# Side-chain swaps in a minibinder for a Microbacteriaceae transcriptional regulator

An arginine stands out at the binding site of this target, a transcriptional regulator from Microbacteriaceae. The starting binder, a helical protein of 63 residues, meets it with both a salt bridge and a backbone hydrogen bond, next to a largely hydrophobic stretch of helices. All structures and binding changes here are computational predictions, not observations.

Target sequence: MVNERCAMMGSMSPRMNWASDAPRSPDVEHAVKVFGNRTSLGIIRYLAGVDRANYGTMCKALSASDAAISTHLRGLEAAAVVVADLPAGERVGRSVNYSLDPARVRVLSDVLRDYALGSLRSDNA

Starting binder: SLDPGNPLVDILADMFYNGMSVAEVYDFLREMLGFTPAEADEFVARARAQYEAEERARRERNQ

Backbone model:
């Protein structure tokens, strides 16, 4: 049973019904969620250019709404793309700094690229 | 030819639907996914074709 079907059904793109029903690996699904959103991509690009940043700094740099950045940071952390410097239970009233895990970004990008290219059945003739 | 059900083509078409430019989508494929220029051009073309066909069908239904 896929555990993603229950948690994030509230905001679906208009194209979800036209997408293929073919099964995908969990890492392909993570890559779709991480890379398929402009706010997530913006956070990744921003963090790739700095050592670390807090939430407020990202809100100013990215021009996305505070709520959108908060939502997508949680998703990026859940996918291990972004690392927080404080545990989840220790953040209330504190400034949390986030950094990118570039190895995890590479894993997800490689998986998505290989899945997309492999599914074309590009036999080297 | 189009590959129905390719998840990347679907993602890229959704990016166009949500207002990302061709240049932004091309840069994502090249910079983030490491596609060659030829691969990136192919996926942009597929996603544009899918997005434009869907937009045309939508306009025709709403006439």
């Amino acid at each position: 049973m896929v555990n993603e079907r229950c948690a994030m059904m509230g905001s679906m793109s208009p194209r979800m019904n036209w997408a293929s029903d073919a099964p995908r690996s969990p890492d392909v699904e993570h890559a779709v969620k991480v890379f398929g959103n402009r706010t997530s991509l913006g956070i990744i690009r921003y963090l790739a250019g700095v050592d670390r940043a807090n939430y407020g700094t990202m809100c100013k740099a990215l021009s996305a709404s505070d709520a959108a950045i908060s939502t997508h940071l949680r998703g990026l952390e859940a996918a291990a793309v972004v690392v927080a410097d404080l545990p989840a239970g220790e953040r209330v009233g504190r400034s949390v700094n986030y950094s990118l895990d570039p190895a995890r970004v590479r894993v997800l990008s490689d998986v998505l690229r290989d899945y997309a290219l492999g599914s074309l059945r590009s036999d080297n003739a | 030819s189009l590959d129905p059900g390719n998840p990347l083509v679907d993602i890229l078409a959704d990016m166009f639907y949500n207002g990302m430019s061709v240049a932004e989508v091309y840069d994502f494929l090249r910079e983030m996914l490491g596609f060659t220029p030829a691969e990136a051009d192919e996926f942009v073309a597929r996603a544009r074709a899918q997005y434009e066909a869907e937009e045309r069908a939508r306009r025709e239904r709403n006439q």

Every swap is in the binder. Each mutant is made from, and compared with, the working design, meaning the best one so far.

## F43V

Phe43, in the binder's third helix, rests against target Ala116, Leu117 and Leu120. What happens when it shrinks to valine?

Result: Predicted affinity is about the same, and the swap is not kept. The mutant cannot be placed reliably on the target, so it is unclear how valine sits in this patch.

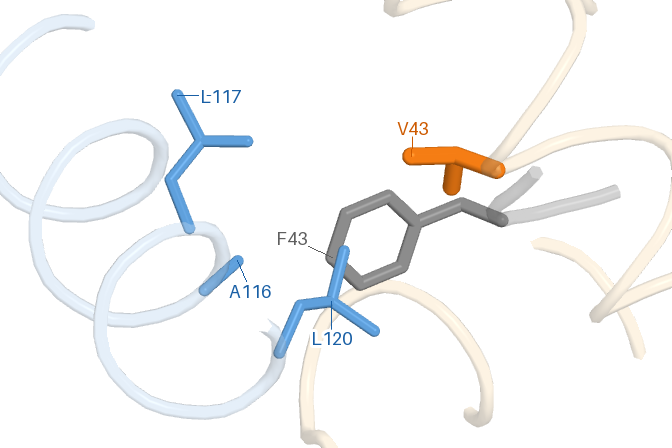
F43V near target Ala116, Leu117 and Leu120, with the old side chain gray, the new one orange and target residues blue. The close-ups each come from a single predicted structure, whose polar contacts are dashed; only those that persist from model to model count as bonds in the text.

## D3P

Asp3, in the binder's opening loop, only grazes target Ser119 and Leu120. How does a rigid, uncharged proline fare?

Result: There is no appreciable change in predicted affinity, and Asp3 stays. The mutant's placement is uncertain, but the aspartate's faint contacts seem to contribute little at this stage.

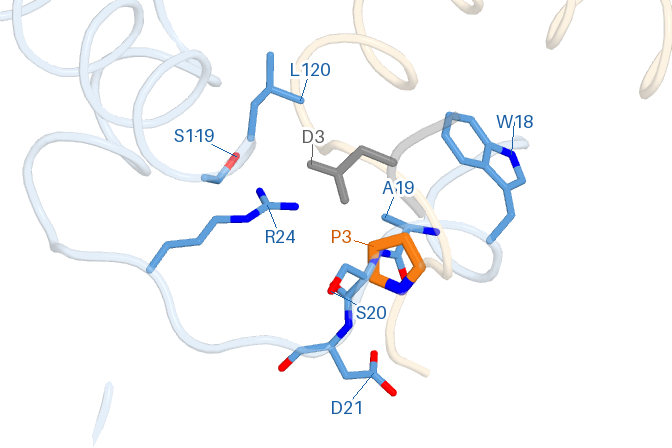
D3P with nearby target residues, including Arg24, Ser119 and Leu120.

## G5E

Gly5, in the first helix, has no consistent partner on the target. Does a glutamate make a difference?

Result: Predicted affinity holds level, so the swap is set aside. Glu5 finds no regular partner either, which may explain its small effect. Elsewhere, binder Leu33 loses contact with target Leu112.

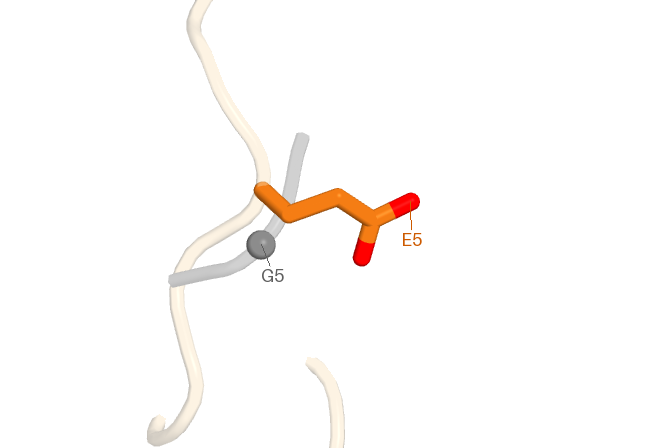
G5E, with no target residue close enough to be drawn.

## A13L, L33K and E54A

Binder Ala13 makes no lasting contact, while Glu54 forms a salt bridge with target Arg15. Leu33, in the second helix, lies against target Ser109 and Leu112 and hydrogen-bonds through its backbone to Arg113. What do these three swaps do together?

Result: Predicted affinity decreases, and none is kept. No dependable model of the complex emerges. A charge beside target Leu112 or the missing salt bridge could be responsible, but the effects cannot be separated.

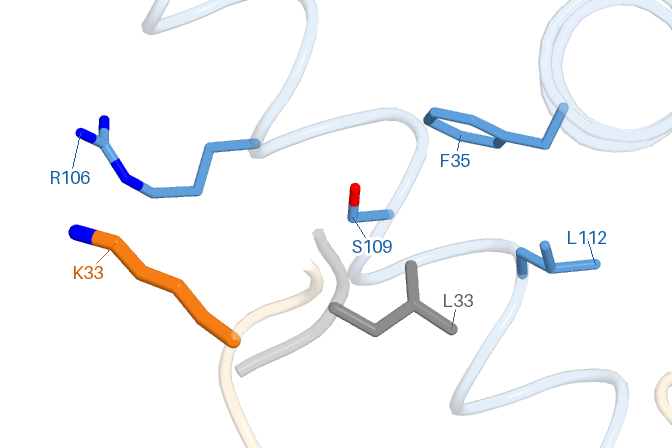
L33K near target Phe35, Arg106, Ser109 and Leu112.

## I11V, E24Y and E39A

Binder Ile11 contacts target Val32, Glu24 forms the salt bridge with target Arg38, and Glu39 brushes target Leu117. What follows from shortening the isoleucine and replacing both acids?

Result: The mutant is dropped because predicted affinity decreases. Its position on the target is unresolved. Tyrosine cannot pair its charge with Arg38 as glutamate does, making E24Y a plausible but unproven cause.

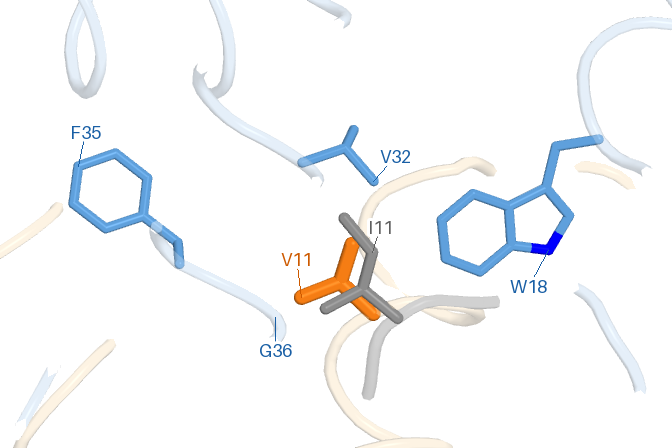
I11V near target Trp18, Val32, Phe35 and Gly36.

## M15L

Met15, in the first helix, lightly touches target Phe35, Gly36 and Leu41. How does the shorter, branched leucine compare?

Result: Predicted affinity is essentially unchanged, and Met15 remains. Leu15 settles against target Asn37, Arg38 and Leu41 as the binder moves. Binder Pro7 takes over from Asp10 in contacting target Trp18, and the salt bridge from Glu54 to target Arg15 disappears. Gains and losses may cancel.

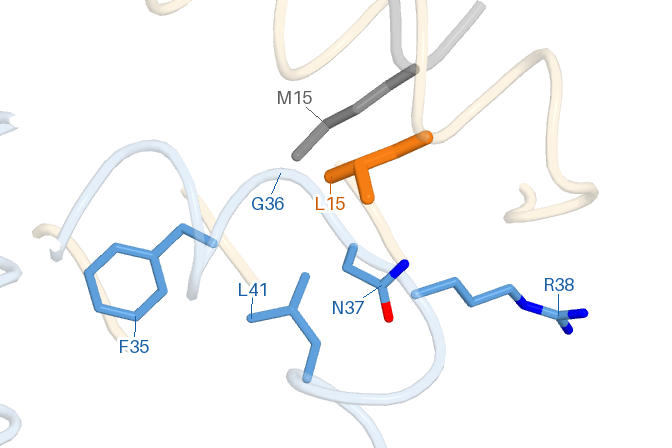
M15L beside target Phe35, Gly36, Asn37, Arg38 and Leu41.

## A47G

Ala47, in the third helix, has no regular contact with the target. Does removing its methyl group matter?

Result: Predicted affinity increases, and this mutant becomes the working design. Gly47 makes no regular contact either, but the binder repositions. Its Ile11 reaches target Phe35, while Asp10 leaves target Trp18 and Glu54 leaves target Arg15. The contacts do not clearly explain the gain, which may come indirectly from how the helices settle.

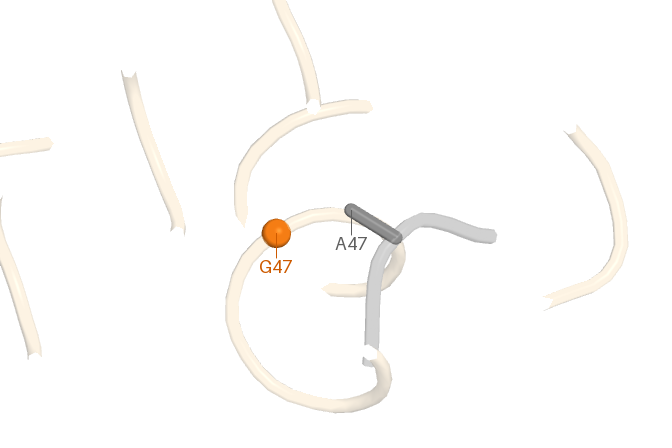
A47G, with no target residue within drawing range.

## P7T

Pro7, early in the first helix, now nestles against target Val32 and Tyr115. What is the effect of a small, polar threonine?

Result: On this background, predicted affinity decreases, so Pro7 stays. The mutant has no trustworthy placement. Losing the ring's nonpolar contacts may cost more than threonine recovers in this setting.

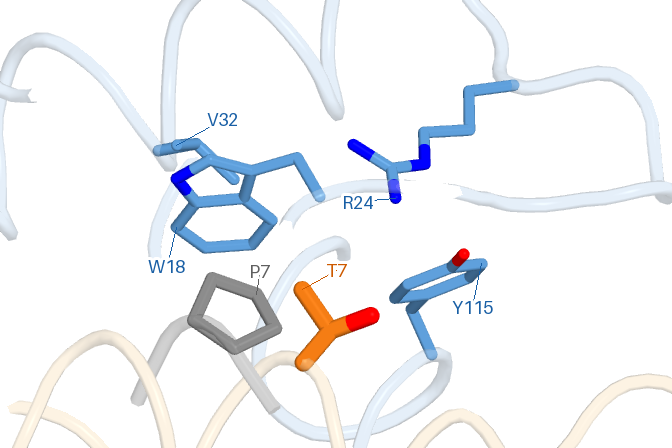
P7T near target Trp18, Arg24, Val32 and Tyr115.

## M15L with Gly47 present

Binder Met15 now skims target Phe35, Arg38 and Leu41. What does leucine do in this arrangement?

Result: Predicted affinity hardly moves, and the swap is not adopted. Leu15 again meets target Asn37, Arg38 and Leu41. The binder shifts so that its Asp10 contacts target Arg15, Asp14 forms a salt bridge with that arginine, and Ile11 exchanges target Phe35 for Leu112. New contacts evidently need not add up to a predicted gain.

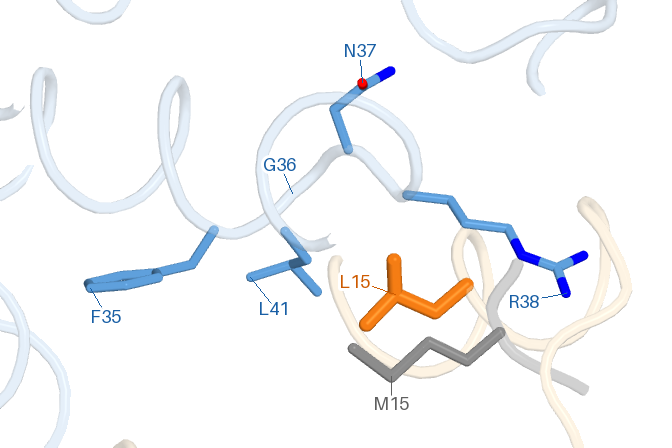
M15L on the Gly47 background, with target Phe35, Gly36, Asn37, Arg38 and Leu41.

## G5E, P7T and N18D

In the first helix, Gly5 grazes target Arg15, Met16 and Trp18, and Pro7 lies against target Val32 and Tyr115. At the helix's far end, the backbone of Asn18 hydrogen-bonds to target Arg38. How does the binder respond to all three swaps?

Result: Predicted affinity increases, and all three enter the working design. Thr7 hydrogen-bonds to target Arg24 while keeping contact with Tyr115. Asp18 retains the backbone bond and also leans against Arg38, whose positive charge should suit it. Glu5 only brushes target Ala116. As the binder reseats, its Pro4 gains target Tyr115, Ile11 gains Leu112, and Phe43 loses Ala116.

Earlier, G5E alone was neutral and P7T alone unfavorable. That could point to N18D or to cooperation among the swaps, but N18D is never tested alone.

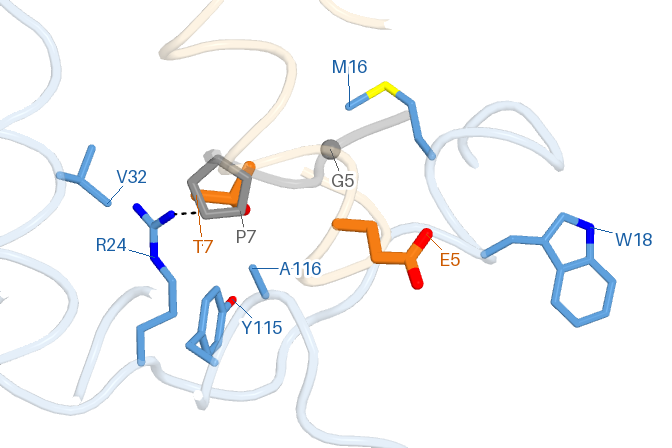
P7T and G5E near target Met16, Trp18, Arg24, Val32, Tyr115 and Ala116.

## P4E

Pro4, at the start of the first helix, sits against the ring of target Tyr115. What does a glutamate do here?

Result: Predicted affinity decreases sharply, and Pro4 is retained. The complex cannot be modelled with confidence. A flexible, charged side chain probably replaces neither proline's fit against the aromatic ring nor its restraint on the backbone.

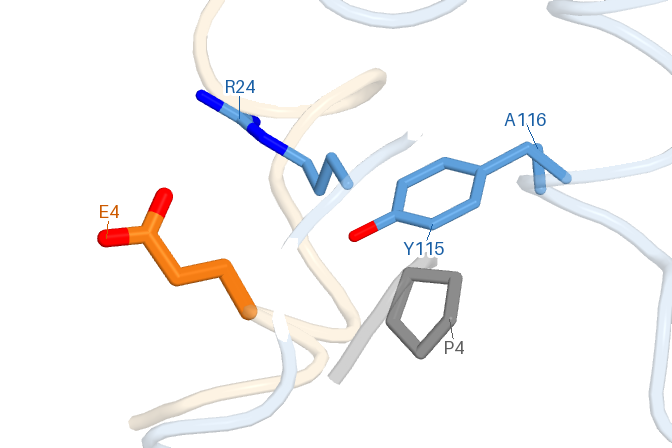
P4E near target Arg24, Tyr115 and Ala116.

## L33Y

Binder Leu33 contacts target Ser109 and Leu112, with its backbone bonded to Arg113. How does a larger, aromatic residue compare?

Result: A large decrease in predicted affinity rules out the swap. No reliable placement is found. Together with the mutant containing L33K, this suggests that the spot prefers a compact, nonpolar side chain to a longer one with a polar tip.

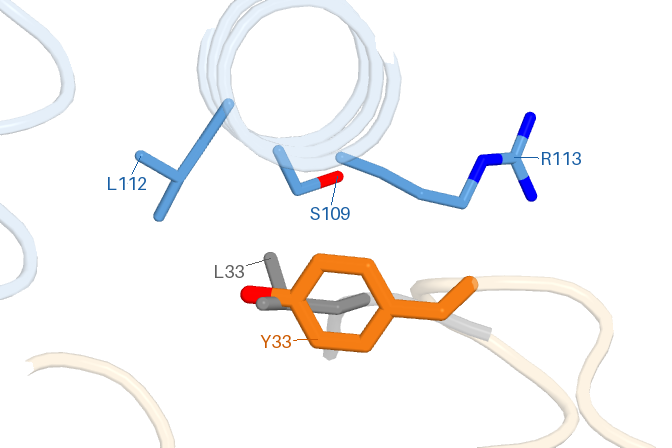
L33Y beside target Ser109, Leu112 and Arg113.

## T7W, G19E and F28M

Binder Thr7 hydrogen-bonds to target Arg24 and touches Tyr115. Gly19, in a loop, brushes target Arg38, and Phe28, in the second helix, covers target Phe35 and Leu41. What comes of changing all three?

Result: Predicted affinity decreases steeply, and the mutant is discarded. Its binding geometry is uncertain. Tryptophan lacks threonine's hydroxyl, glutamate may strain a turn suited to glycine, and methionine gives up an aromatic contact. Any of these could contribute.

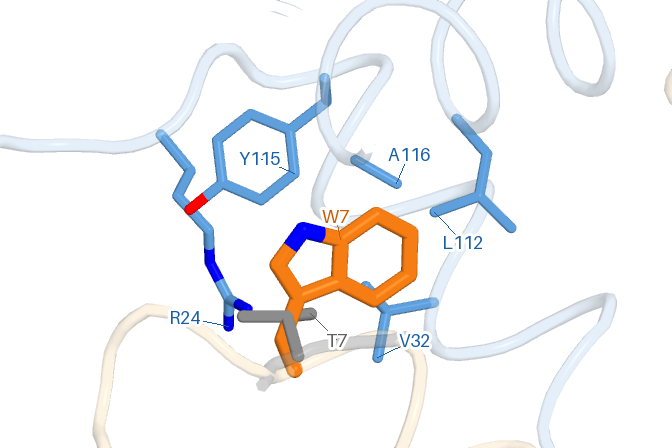
T7W among target Arg24, Val32, Leu112, Tyr115 and Ala116.

## G34F

Gly34, in the loop after the second helix, makes glancing contact with target Arg113. What does a phenylalanine ring bring?

Result: Predicted affinity decreases, so Gly34 stays. Phe34 is no more engaged with Arg113, and the binder changes position. The loop may need glycine's freedom to bend, though the contacts do not establish this.

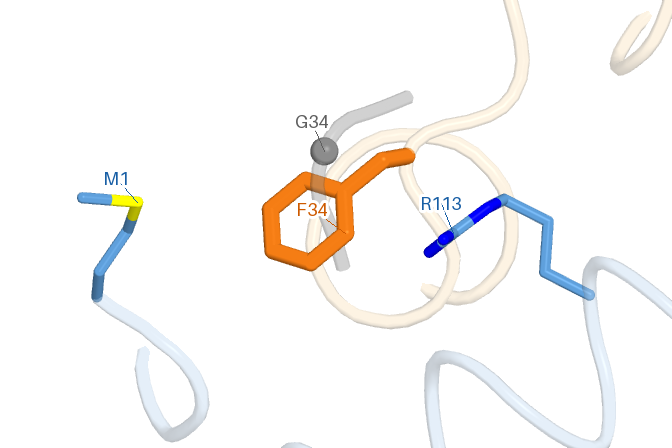
G34F near target Met1 and Arg113.

## M15L with Glu5, Thr7, Asp18 and Gly47 present

Binder Met15 now rests against target Leu41. How does leucine fare in these surroundings?

Result: This time predicted affinity increases greatly, and Leu15 joins the working design. It keeps Leu41 and adds target Gly36 and Asn37, with no notable changes elsewhere. In both earlier tests, the binder moved and traded away other contacts. The intervening swaps may have seated it so that leucine's branched end fits without that cost.

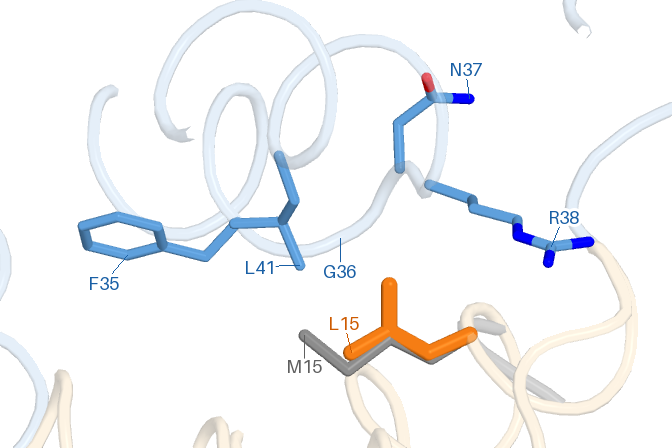
M15L on this background, beside target Phe35, Gly36, Asn37, Arg38 and Leu41.

## I11V, D14N and A53R

Binder Ile11 contacts target Val32, Gly36 and Leu112. Asp14 skims target Gly36, and Ala53 has no consistent partner. What is the combined effect of these swaps?

Result: Predicted affinity stays roughly where it was, and none is carried forward. Val11 keeps Val32 and Gly36 but no longer reaches Leu112. Binder Leu33 also loses that target leucine, while Leu8 picks it up, perhaps compensating. Asn14 still only skims Gly36, and Arg53 finds no regular partner.

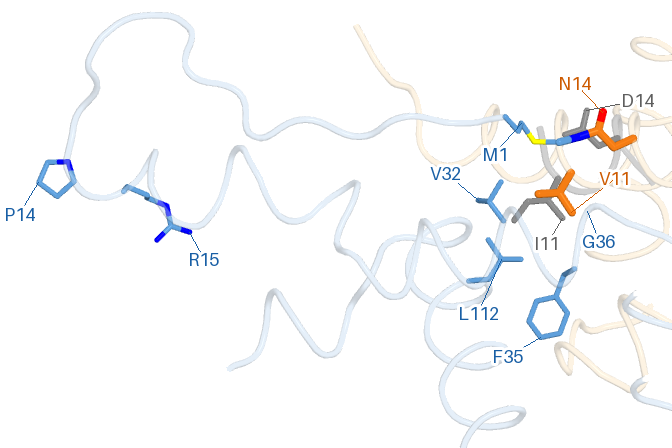
I11V and D14N with nearby target residues, including Val32, Phe35, Gly36 and Leu112.

## D3P with Glu5, Thr7, Leu15, Asp18 and Gly47 present

Binder Asp3 now has no lasting contact with the target. What does proline do on this background?

Result: Predicted affinity decreases markedly, and Asp3 is kept. Pro3 makes no lasting contact either, but the binder moves. Its Thr7 loses the hydrogen bond to target Arg24, while the backbone of Met32 gains one to target Ser109. Proline may disturb the start of the first helix, which could matter more now than in the neutral earlier test, before Thr7 was present.

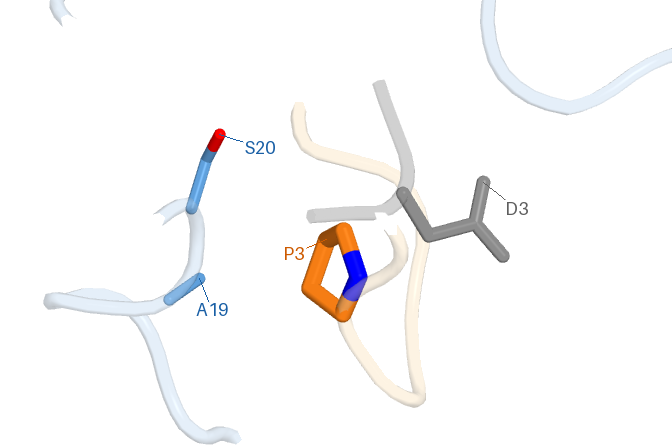
D3P near target Ala19 and Ser20.

## P4L

Binder Pro4 lies against target Tyr115. How does another nonpolar residue, leucine, compare?

Result: The decrease in predicted affinity is large, and Pro4 stays. Leu4 still contacts Tyr115, but the binder is displaced. Its Glu5 gains target Ser119 and Leu8 gains Leu112, while Glu39 loses a salt bridge with target Arg121 and Phe43 leaves Leu117. Since glutamate also fares badly here, proline's shape and rigidity seem to matter more than hydrophobicity alone.

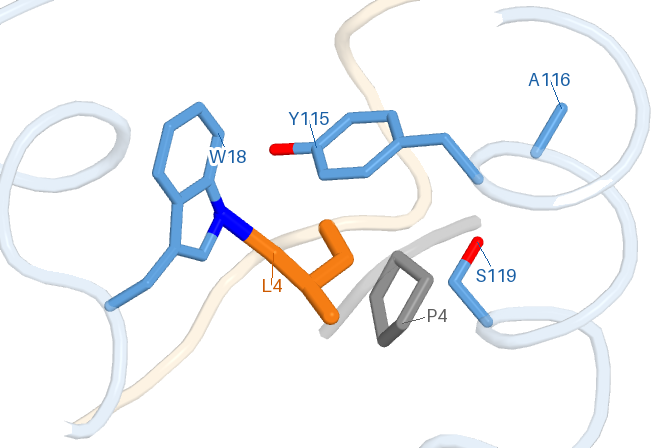
P4L near target Trp18, Tyr115, Ala116 and Ser119.

## What this target wants from a binder

The best design carries G5E, P7T, M15L, N18D and A47G. Its modelled interface is confident, and its predicted affinity is far higher than that of the starting binder.

Final binder: SLDPENTLVDILADLFYDGMSVAEVYDFLREMLGFTPAEADEFVARGRAQYEAEERARRERNQ

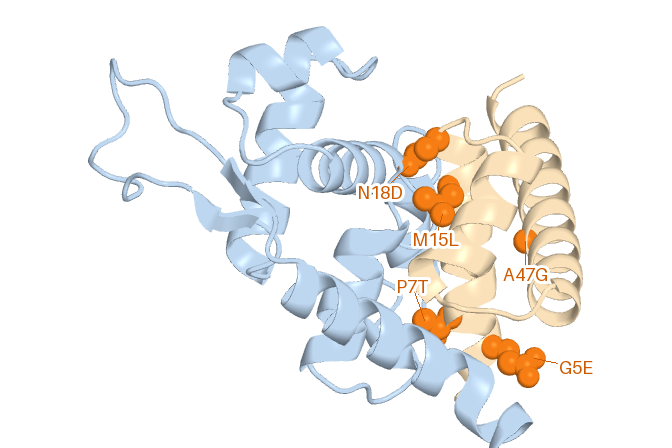
The whole final complex, with the target pale blue, the binder pale orange and the side chains that differ from the start as orange spheres.

The predictions favor a hydrophobic center. Binder Leu15 fits against target Gly36, Asn37 and Leu41, and aromatic Phe28 covers Phe35 and Leu41, helped by Met20 and Met32. Leu33 meets target Ser109 and Leu112. Leu8 and Ile11 add aliphatic contacts, with valine at 11 tolerated in one combination, while binder Phe35 and Phe43 lie against target Leu117.

Around that center, they favor polar partners for the target's arginines. Binder Asp18, Glu24 and the backbone of Gly19 engage Arg38, Glu39 pairs with Arg121, and Thr7 bonds to Arg24. Several of these roles rest on modelled contacts rather than isolated swaps. Target Tyr115 is best served by proline at binder position 4, among the residues tried.

The predictions argue against replacing Pro4, putting tyrosine at 33 or phenylalanine at 34, and placing proline at 3 in the final arrangement. They also favor judging a swap in context, since M15L, P7T and D3P each fare differently as the rest of the binder changes.